# Tuning a minibinder against a bacterial four-helix bundle protein

The binder covers a long, mostly helical surface of its target, a bacterial four-helix bundle protein. Aromatic and aliphatic side chains line this surface, interspersed with polar and charged ones. The binder is a 63-residue minibinder with two helices joined by a loop.

Target sequence: MNKLQVTSDKIQVITYKKLKVWQESHKLALLIYSLTRNYPKSEIFGLISQMRRAAISVPANIVEGQARKARKEFIQFLYIAKGSLVELEYFLELSLDLRLTNKAVFESISKQRMLVGRLLEGLIRKLRS

Starting binder sequence: SKEKKKQLKSLRNLLKKFIKADKKDLKEHKKDGSVSKDELKSFEQAIKNLAKRYERVEDELDN

Here is the predicted structure of the unmutated complex.
Amino acid sequence: MNKLQVTSDKIQVITYKKLKVWQESHKLALLIYSLTRNYPKSEIFGLISQMRRAAISVPANIVEGQARKARKEFIQFLYIAKGSLVELEYFLELSLDLRLTNKAVFESISKQRMLVGRLLEGLIRKLRS
Amino acid sequence: SKEKKKQLKSLRNLLKKFIKADKKDLKEHKKDGSVSKDELKSFEQAIKNLAKRYERVEDELDN
Repeated sequence: MNKLQVTSDKIQVITYKKLKVWQESHKLALLIYSLTRNYPKSEIFGLISQMRRAAISVPANIVEGQARKARKEFIQFLYIAKGSLVELEYFLELSLDLRLTNKAVFESISKQRMLVGRLLEGLIRKLRS
Repeated sequence: SKEKKKQLKSLRNLLKKFIKADKKDLKEHKKDGSVSKDELKSFEQAIKNLAKRYERVEDELDN
């Protein structure tokens, strides 16, 4: 496989991974929006705000990072998105512990969060290779 | 590209939805008085940050 063909194949894989991770992160953001819409708002008001911020940060950093000229800058945005997924993991666990959601909903949304995490890691690895 | 522009438009719509929901929640709880001043300030800042991101997305779409 010559250098030109290897580069072309890599570009096609990266293009697909960018689309896929964005699609799934967008879906995750919608799930968090729906979840937090039903939370009691009095003493957990800050939690709702933080969950919504973290959720939208994922697709936003993916899209905004794609606009960067340098690959290193794009990777930095993807790590920010990854950090937001870690925050969501904690907030989802806290939501379950505070009984703001049930185990079935927690597991469903956590599965989506983990999928986005795997896709992010795969994209970062491909960009660094 | 056409795909990037589609993604930006979708993100803009999502930001608009989140901002609207947060503003509604803020308005309801300001009247109610049940949320601390620190929590209100934090939530107002979160809305402001979403609005800043919305502006960046709009600027990107204008290019």

All structures and effects on binding described here are computed predictions, not measurements. Each mutant is made from the running best, initially the starting design, and compared with it. Mutations are always in the binder, and target residues are labelled as such.

## 1. Phe18Pro and Asp25Gln

In the first helix, Phe18 rests against target Ala29, Tyr33, Arg52 and Ile56. Asp25 touches target Lys41 and Phe45 and forms a salt bridge with target Arg52.

The pair is predicted to impair binding severely, and no reliable pose emerges. Proline probably disrupts the helix while removing a broad aromatic contact, though the two effects cannot be separated.

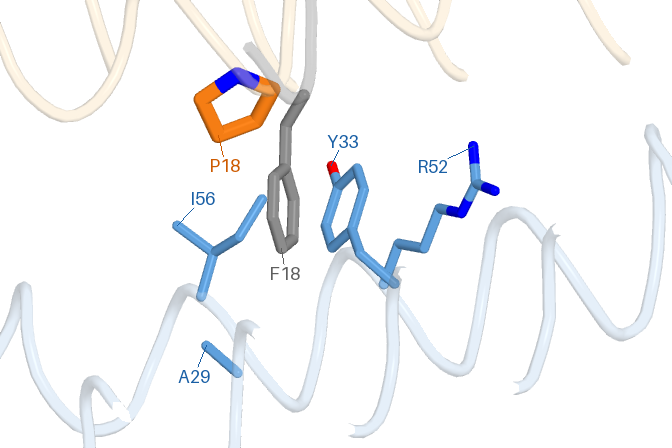
Phe18Pro near target Ala29, Tyr33, Arg52 and Ile56, with the old side chain gray, the new one orange and target residues blue. The close-ups each come from a single predicted structure, whose polar contacts are dashed; a bond that most other predictions lack is treated as absent in the text.

## 2. Leu11Trp and Leu15Val

Both first-helix leucines touch target Ile56, and Leu11 also meets target Ala60 and Val63.

The modelled interface deteriorates sharply, leaving the binder's placement uncertain. Tryptophan may be too bulky here, while valine shortens the reach and suits a helix less well.

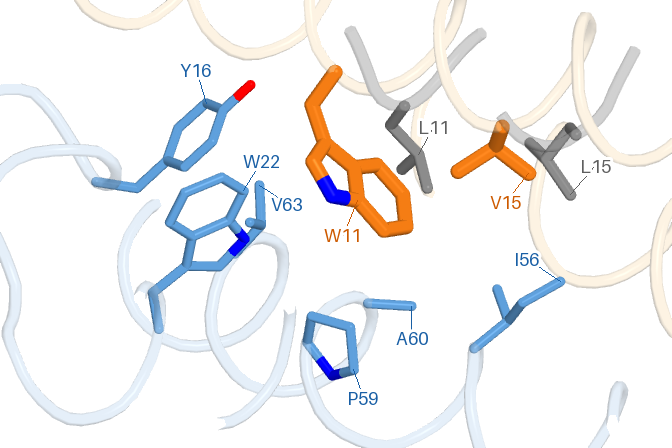
Leu11Trp and Leu15Val near target Trp22, Ile56, Ala60 and Val63.

## 3. Asp22Lys and Phe43Ala

Asp22, in the first helix, pairs with target Arg52. Phe43, in the second, lies against target Phe45 and Ser49.

This mutant ranks far lower and has no dependable pose. Lysine would put like charges together, and alanine would strip away aromatic packing; either could be responsible.

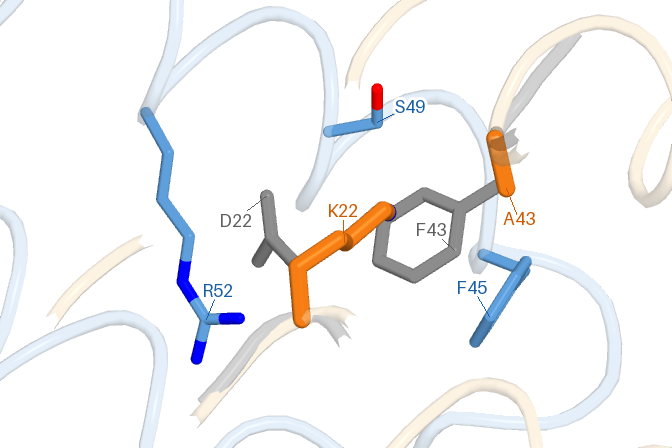
Asp22Lys and Phe43Ala laid onto the earlier pose, near target Phe45, Ser49 and Arg52.

## 4. Ser10Pro and Ser42Thr

Ser10 touches target Trp22, whereas binder Ser42, in the second helix, has no persistent partner.

The mutations are predicted to be deleterious, and the binding geometry is unresolved. A likely cause is proline, which cannot donate the backbone hydrogen bond that the first helix needs.

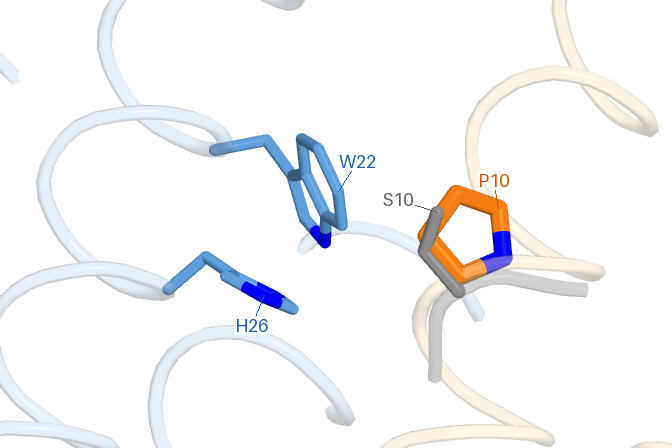
Ser10Pro beside target Trp22 and His26.

## 5. Gln45Asp and Asn49Asp

Neither of these second-helix amides makes lasting contact with the target.

The pair is predicted to improve binding and is carried forward. Neither aspartate gains a steady partner, and binder Asp25 loses its contact with target Phe45, so the contacts do not explain the gain. Longer-range attraction to the target's arginines is one possibility.

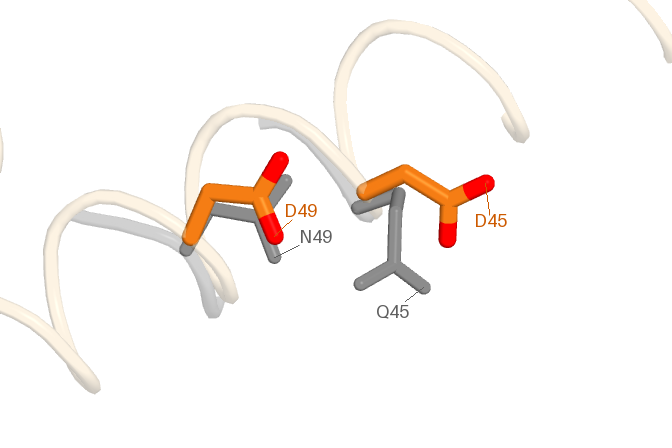
Gln45Asp and Asn49Asp, with no target residue close enough to draw.

## 6. Ala46Arg and Leu50Ile

In the second helix, Ala46 grazes target Ser49, and Leu50 just reaches target Ile56.

These changes are expected to reduce affinity. Arg46 touches and hydrogen-bonds to target Ser49, but Ile50 holds no stable contact. Repulsion from nearby target Arg53, or a poorer fit of the β-branched isoleucine, may outweigh the new bond.

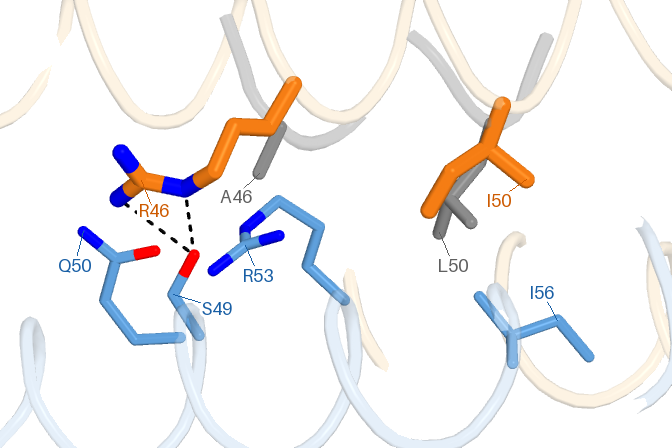
Ala46Arg and Leu50Ile near target Ser49, Gln50, Arg53 and Ile56.

## 7. Ser10Gln and His29Gln

Ser10 sits against target Trp22, while His29, further along the first helix, meets target Lys41, Ser42 and Phe45.

The pair is predicted to be neutral and is not kept. Gln10 retains target Trp22, and Gln29 retains target Lys41 and Phe45, which may explain the tolerance.

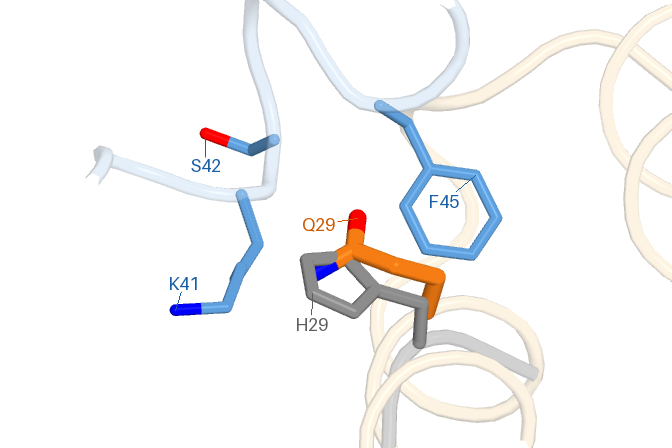
His29Gln beside target Lys41, Ser42 and Phe45.

## 8. Leu14Met and Leu50Ala

Leu14, in the first helix, nestles among target His26, Leu30 and Ile56. Leu50 lightly brushes that same isoleucine.

The mutant ranks far lower and cannot be placed with confidence. Flexible methionine may fit less snugly, and alanine may leave a gap between the binder's helices.

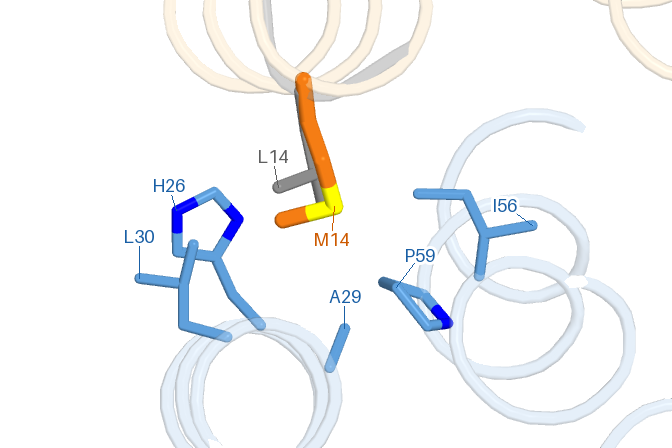
Leu14Met near target His26, Leu30 and Ile56.

## 9. Leu40Trp and Phe43Leu

In the second helix, Leu40 skims target Phe45, while Phe43 contacts target Phe45 and Ser49.

The modelled interface deteriorates greatly. Trp40 finds no regular partner, and Leu43 keeps only target Phe45. Binder Leu14 and Ala21 also lose target His26 and Tyr33, respectively, suggesting that the disturbance spreads to the first helix.

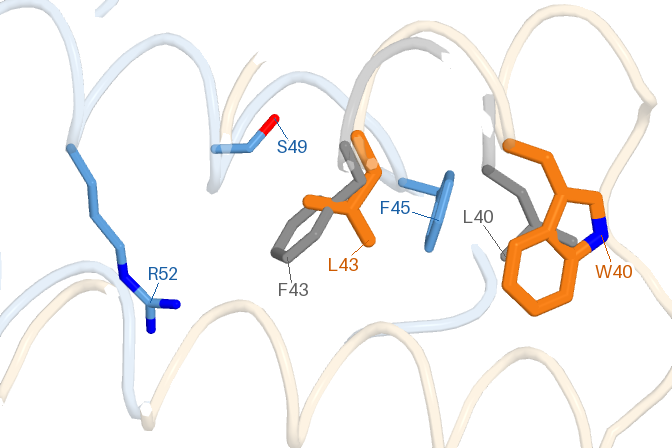
Leu40Trp and Phe43Leu near target Phe45, Ser49 and Arg52.

## 10. Leu50Val and Arg53Glu

Leu50 lies at the edge of target Ile56. A turn later, binder Arg53 touches target Ala60 and forms a salt bridge with target Glu64.

The pair is predicted to be strongly deleterious, with no trustworthy pose. Charge reversal probably turns attraction into repulsion, and the shorter valine may weaken packing.

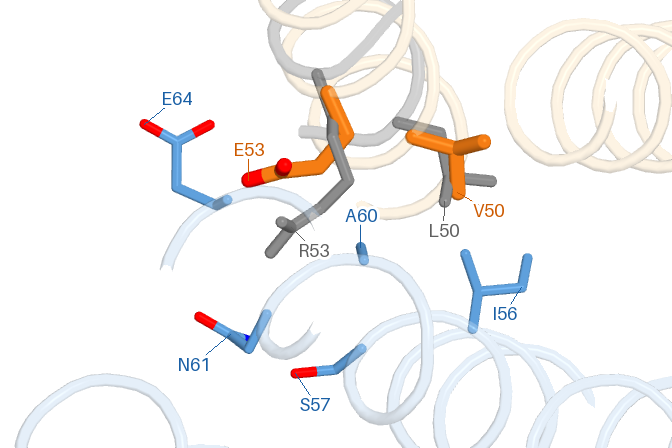
Leu50Val and Arg53Glu near target Ile56, Ala60 and Glu64.

## 11. Leu11Asp and Arg53Ala

Leu11 contacts target Ala60 and Val63, while binder Arg53 engages target Ala60 and Glu64.

These mutations are expected to reduce affinity greatly, and no clear docking arrangement results. Burying aspartate against nonpolar side chains is probably costly, and alanine cannot maintain the salt bridge.

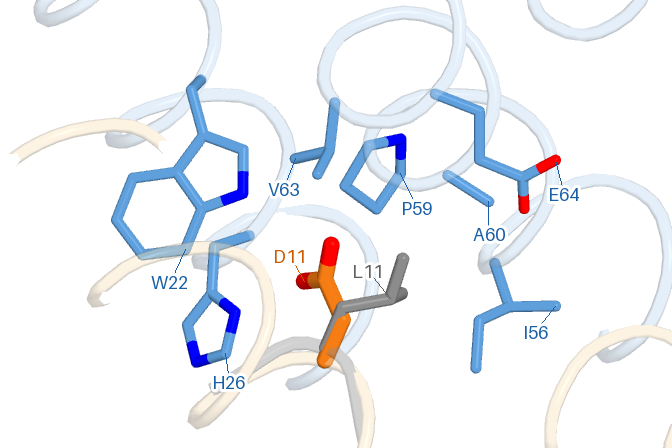
Leu11Asp laid onto the earlier pose, near target Trp22, Ile56, Ala60 and Val63.

## 12. Asp25Met and Glu39Asp

Asp25 touches target Lys41 and pairs with target Arg52. Glu39, early in the second helix, makes glancing contact with target Phe45.

The modelled interface improves, and both mutations join the running best. Met25 lies against target Phe45 and Arg52, and Asp39 also meets that phenylalanine. Binder Asp22 gains a hydrogen bond to target Tyr33, although Lys17 loses touch with that ring. Nonpolar packing may more than repay the lost salt bridge, but neither mutation is tested alone.

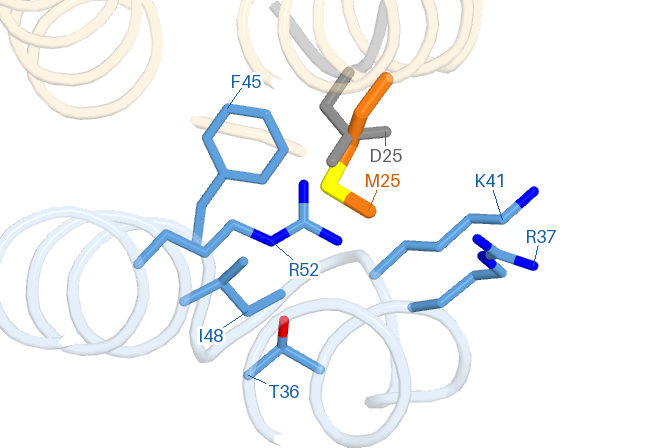
Asp25Met near target Lys41, Phe45, Ile48 and Arg52.

## 13. Leu26Gln and Val35Ala

Leu26, in the first helix, has no sustained target contact. Val35, in the loop, leans on target Phe45.

The pair is predicted to impair binding severely, leaving the pose undetermined. Alanine may uncover the target's ring, while glutamine may destabilize the binder's own core.

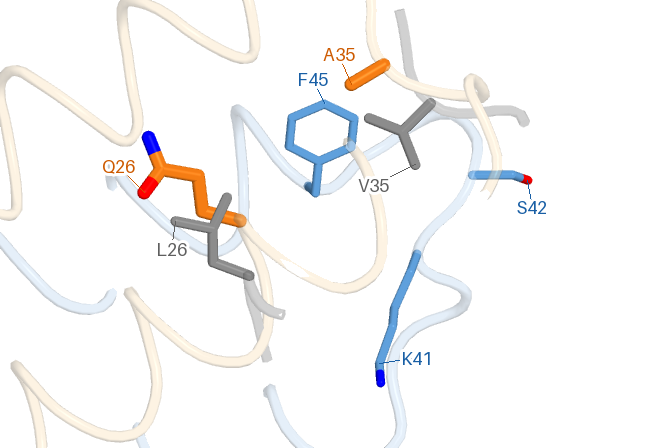
Leu26Gln and Val35Ala with target Lys41, Ser42 and Phe45.

## 14. Ala21Glu and Ala46Leu

Ala21, in the first helix, touches target Tyr33, and Ala46 only just meets target Ser49.

The mutant ranks higher and becomes the running best. Glu21 forms salt bridges with target Arg37 and Arg52, while Leu46 fits against target Ser49, Arg52 and Arg53. Binder Ser42 gains a hydrogen bond to target Ser49, and Phe43 reaches target Ile48. Both mutations may help, since arginine offers a charged tip for glutamate and an aliphatic stem for leucine.

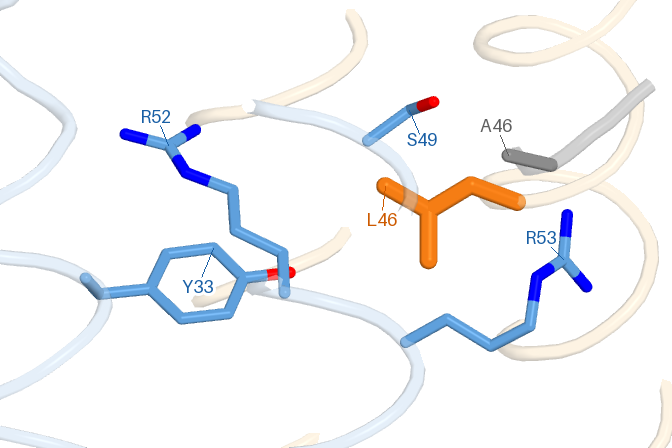
Ala46Leu near target Tyr33, Ser49, Arg52 and Arg53.

## 15. Gln7Asn and Asp39Leu

Gln7, early in the first helix, touches target Trp22 and Val63 and hydrogen-bonds to target Gln66. Asp39 contacts target Phe45 and Gly46.

The changes are expected to reduce affinity. The shorter Asn7 keeps the hydrogen bond but loses target Trp22, and Leu39 loses target Gly46. Either loss could account for the decline.

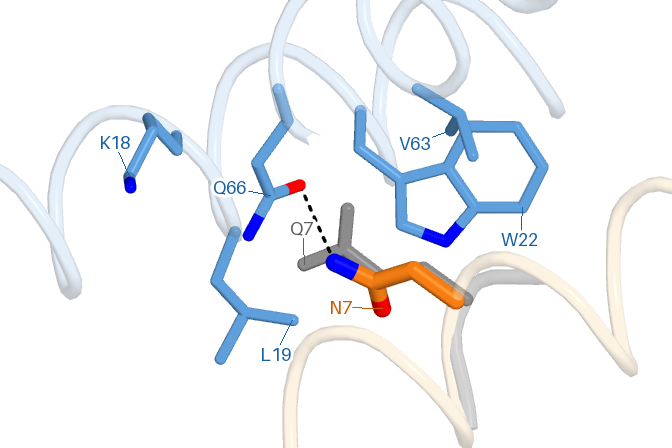
Gln7Asn near target Trp22, Val63 and Gln66.

## 16. Ser42Asp and Glu60Ala

Binder Ser42 hydrogen-bonds to target Ser49, and Glu60, late in the second helix, touches target Ala67.

This mutant ranks about the same, so the running best stays. Asp42 makes a backbone hydrogen bond with target Arg53 instead, Ala60 has no steady partner, and Phe43 loses target Ile48. These changes may be minor or may cancel out.

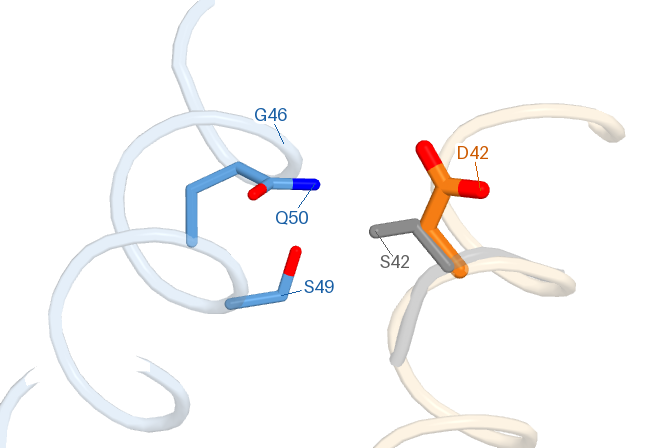
Ser42Asp near target Gly46, Ser49 and Gln50.

## 17. Glu3Asp and Leu14Phe

Glu3, near the amino terminus, grazes target Leu19. Leu14 contacts target His26, Leu30 and Ile56.

The pair is predicted to be strongly deleterious. Asp3 brushes target Thr15, Phe14 retains only target His26, and binder Phe18 loses target Ala29. The new ring probably fits the leucine's site poorly, though Asp3 may contribute.

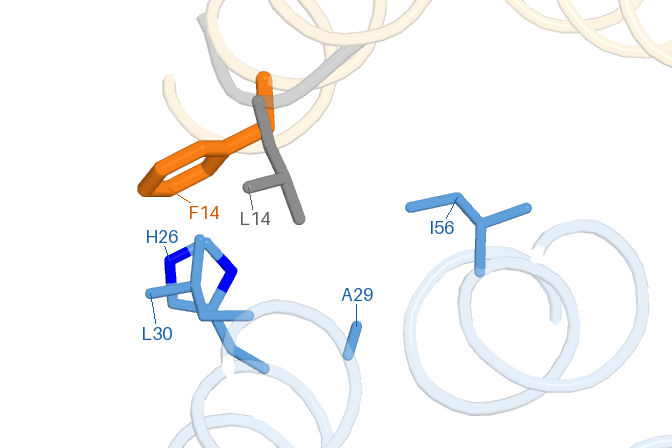
Leu14Phe near target His26, Ala29, Leu30 and Ile56.

## The final design and what the target favors

The best design is mutant 14, which carries Ala21Glu, Asp25Met, Glu39Asp, Gln45Asp, Ala46Leu and Asn49Asp. It ranks far higher than the start, and its interface is predicted with confidence.

Final binder sequence: SKEKKKQLKSLRNLLKKFIKEDKKMLKEHKKDGSVSKDDLKSFEDLIKDLAKRYERVEDELDN

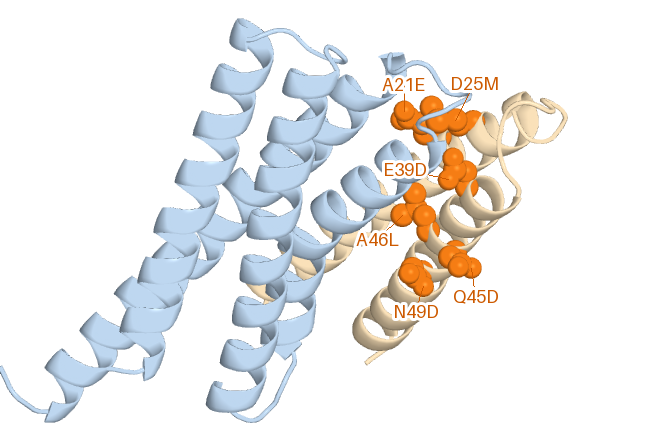
The final complex, with the target pale blue, the binder pale orange and side chains that differ from the start as orange spheres.

Because the mutations come in pairs, preferences at single positions are inferences. The predictions favor a nonpolar stripe of binder Leu11, Leu14, Leu15 and Phe18 across target Leu30, Tyr33, Ile56, Ala60 and Val63, supported by binder Leu50. They also favor surrounding target Phe45 with binder Met25, Val35, Asp39 and Phe43, and placing binder Leu46 against the nearby arginines.

Around this packing, the favored charges complement the target's. Binder Glu21 pairs with target Arg37 and Arg52, Asp22 with target Arg52, and Asp49, in the final model, with target Arg53. Binder Arg53 and Arg56 pair with target Glu64. Glutamine suits binder position 7, while positions 10, 29, 42 and 60 allow some variation.

The predictions argue against proline within the first helix, reversed charges at salt bridges, bulky rings or charge in the leucine stripe, and smaller or more polar replacements for the nonpolar residues that line the interface or may support the binder's fold.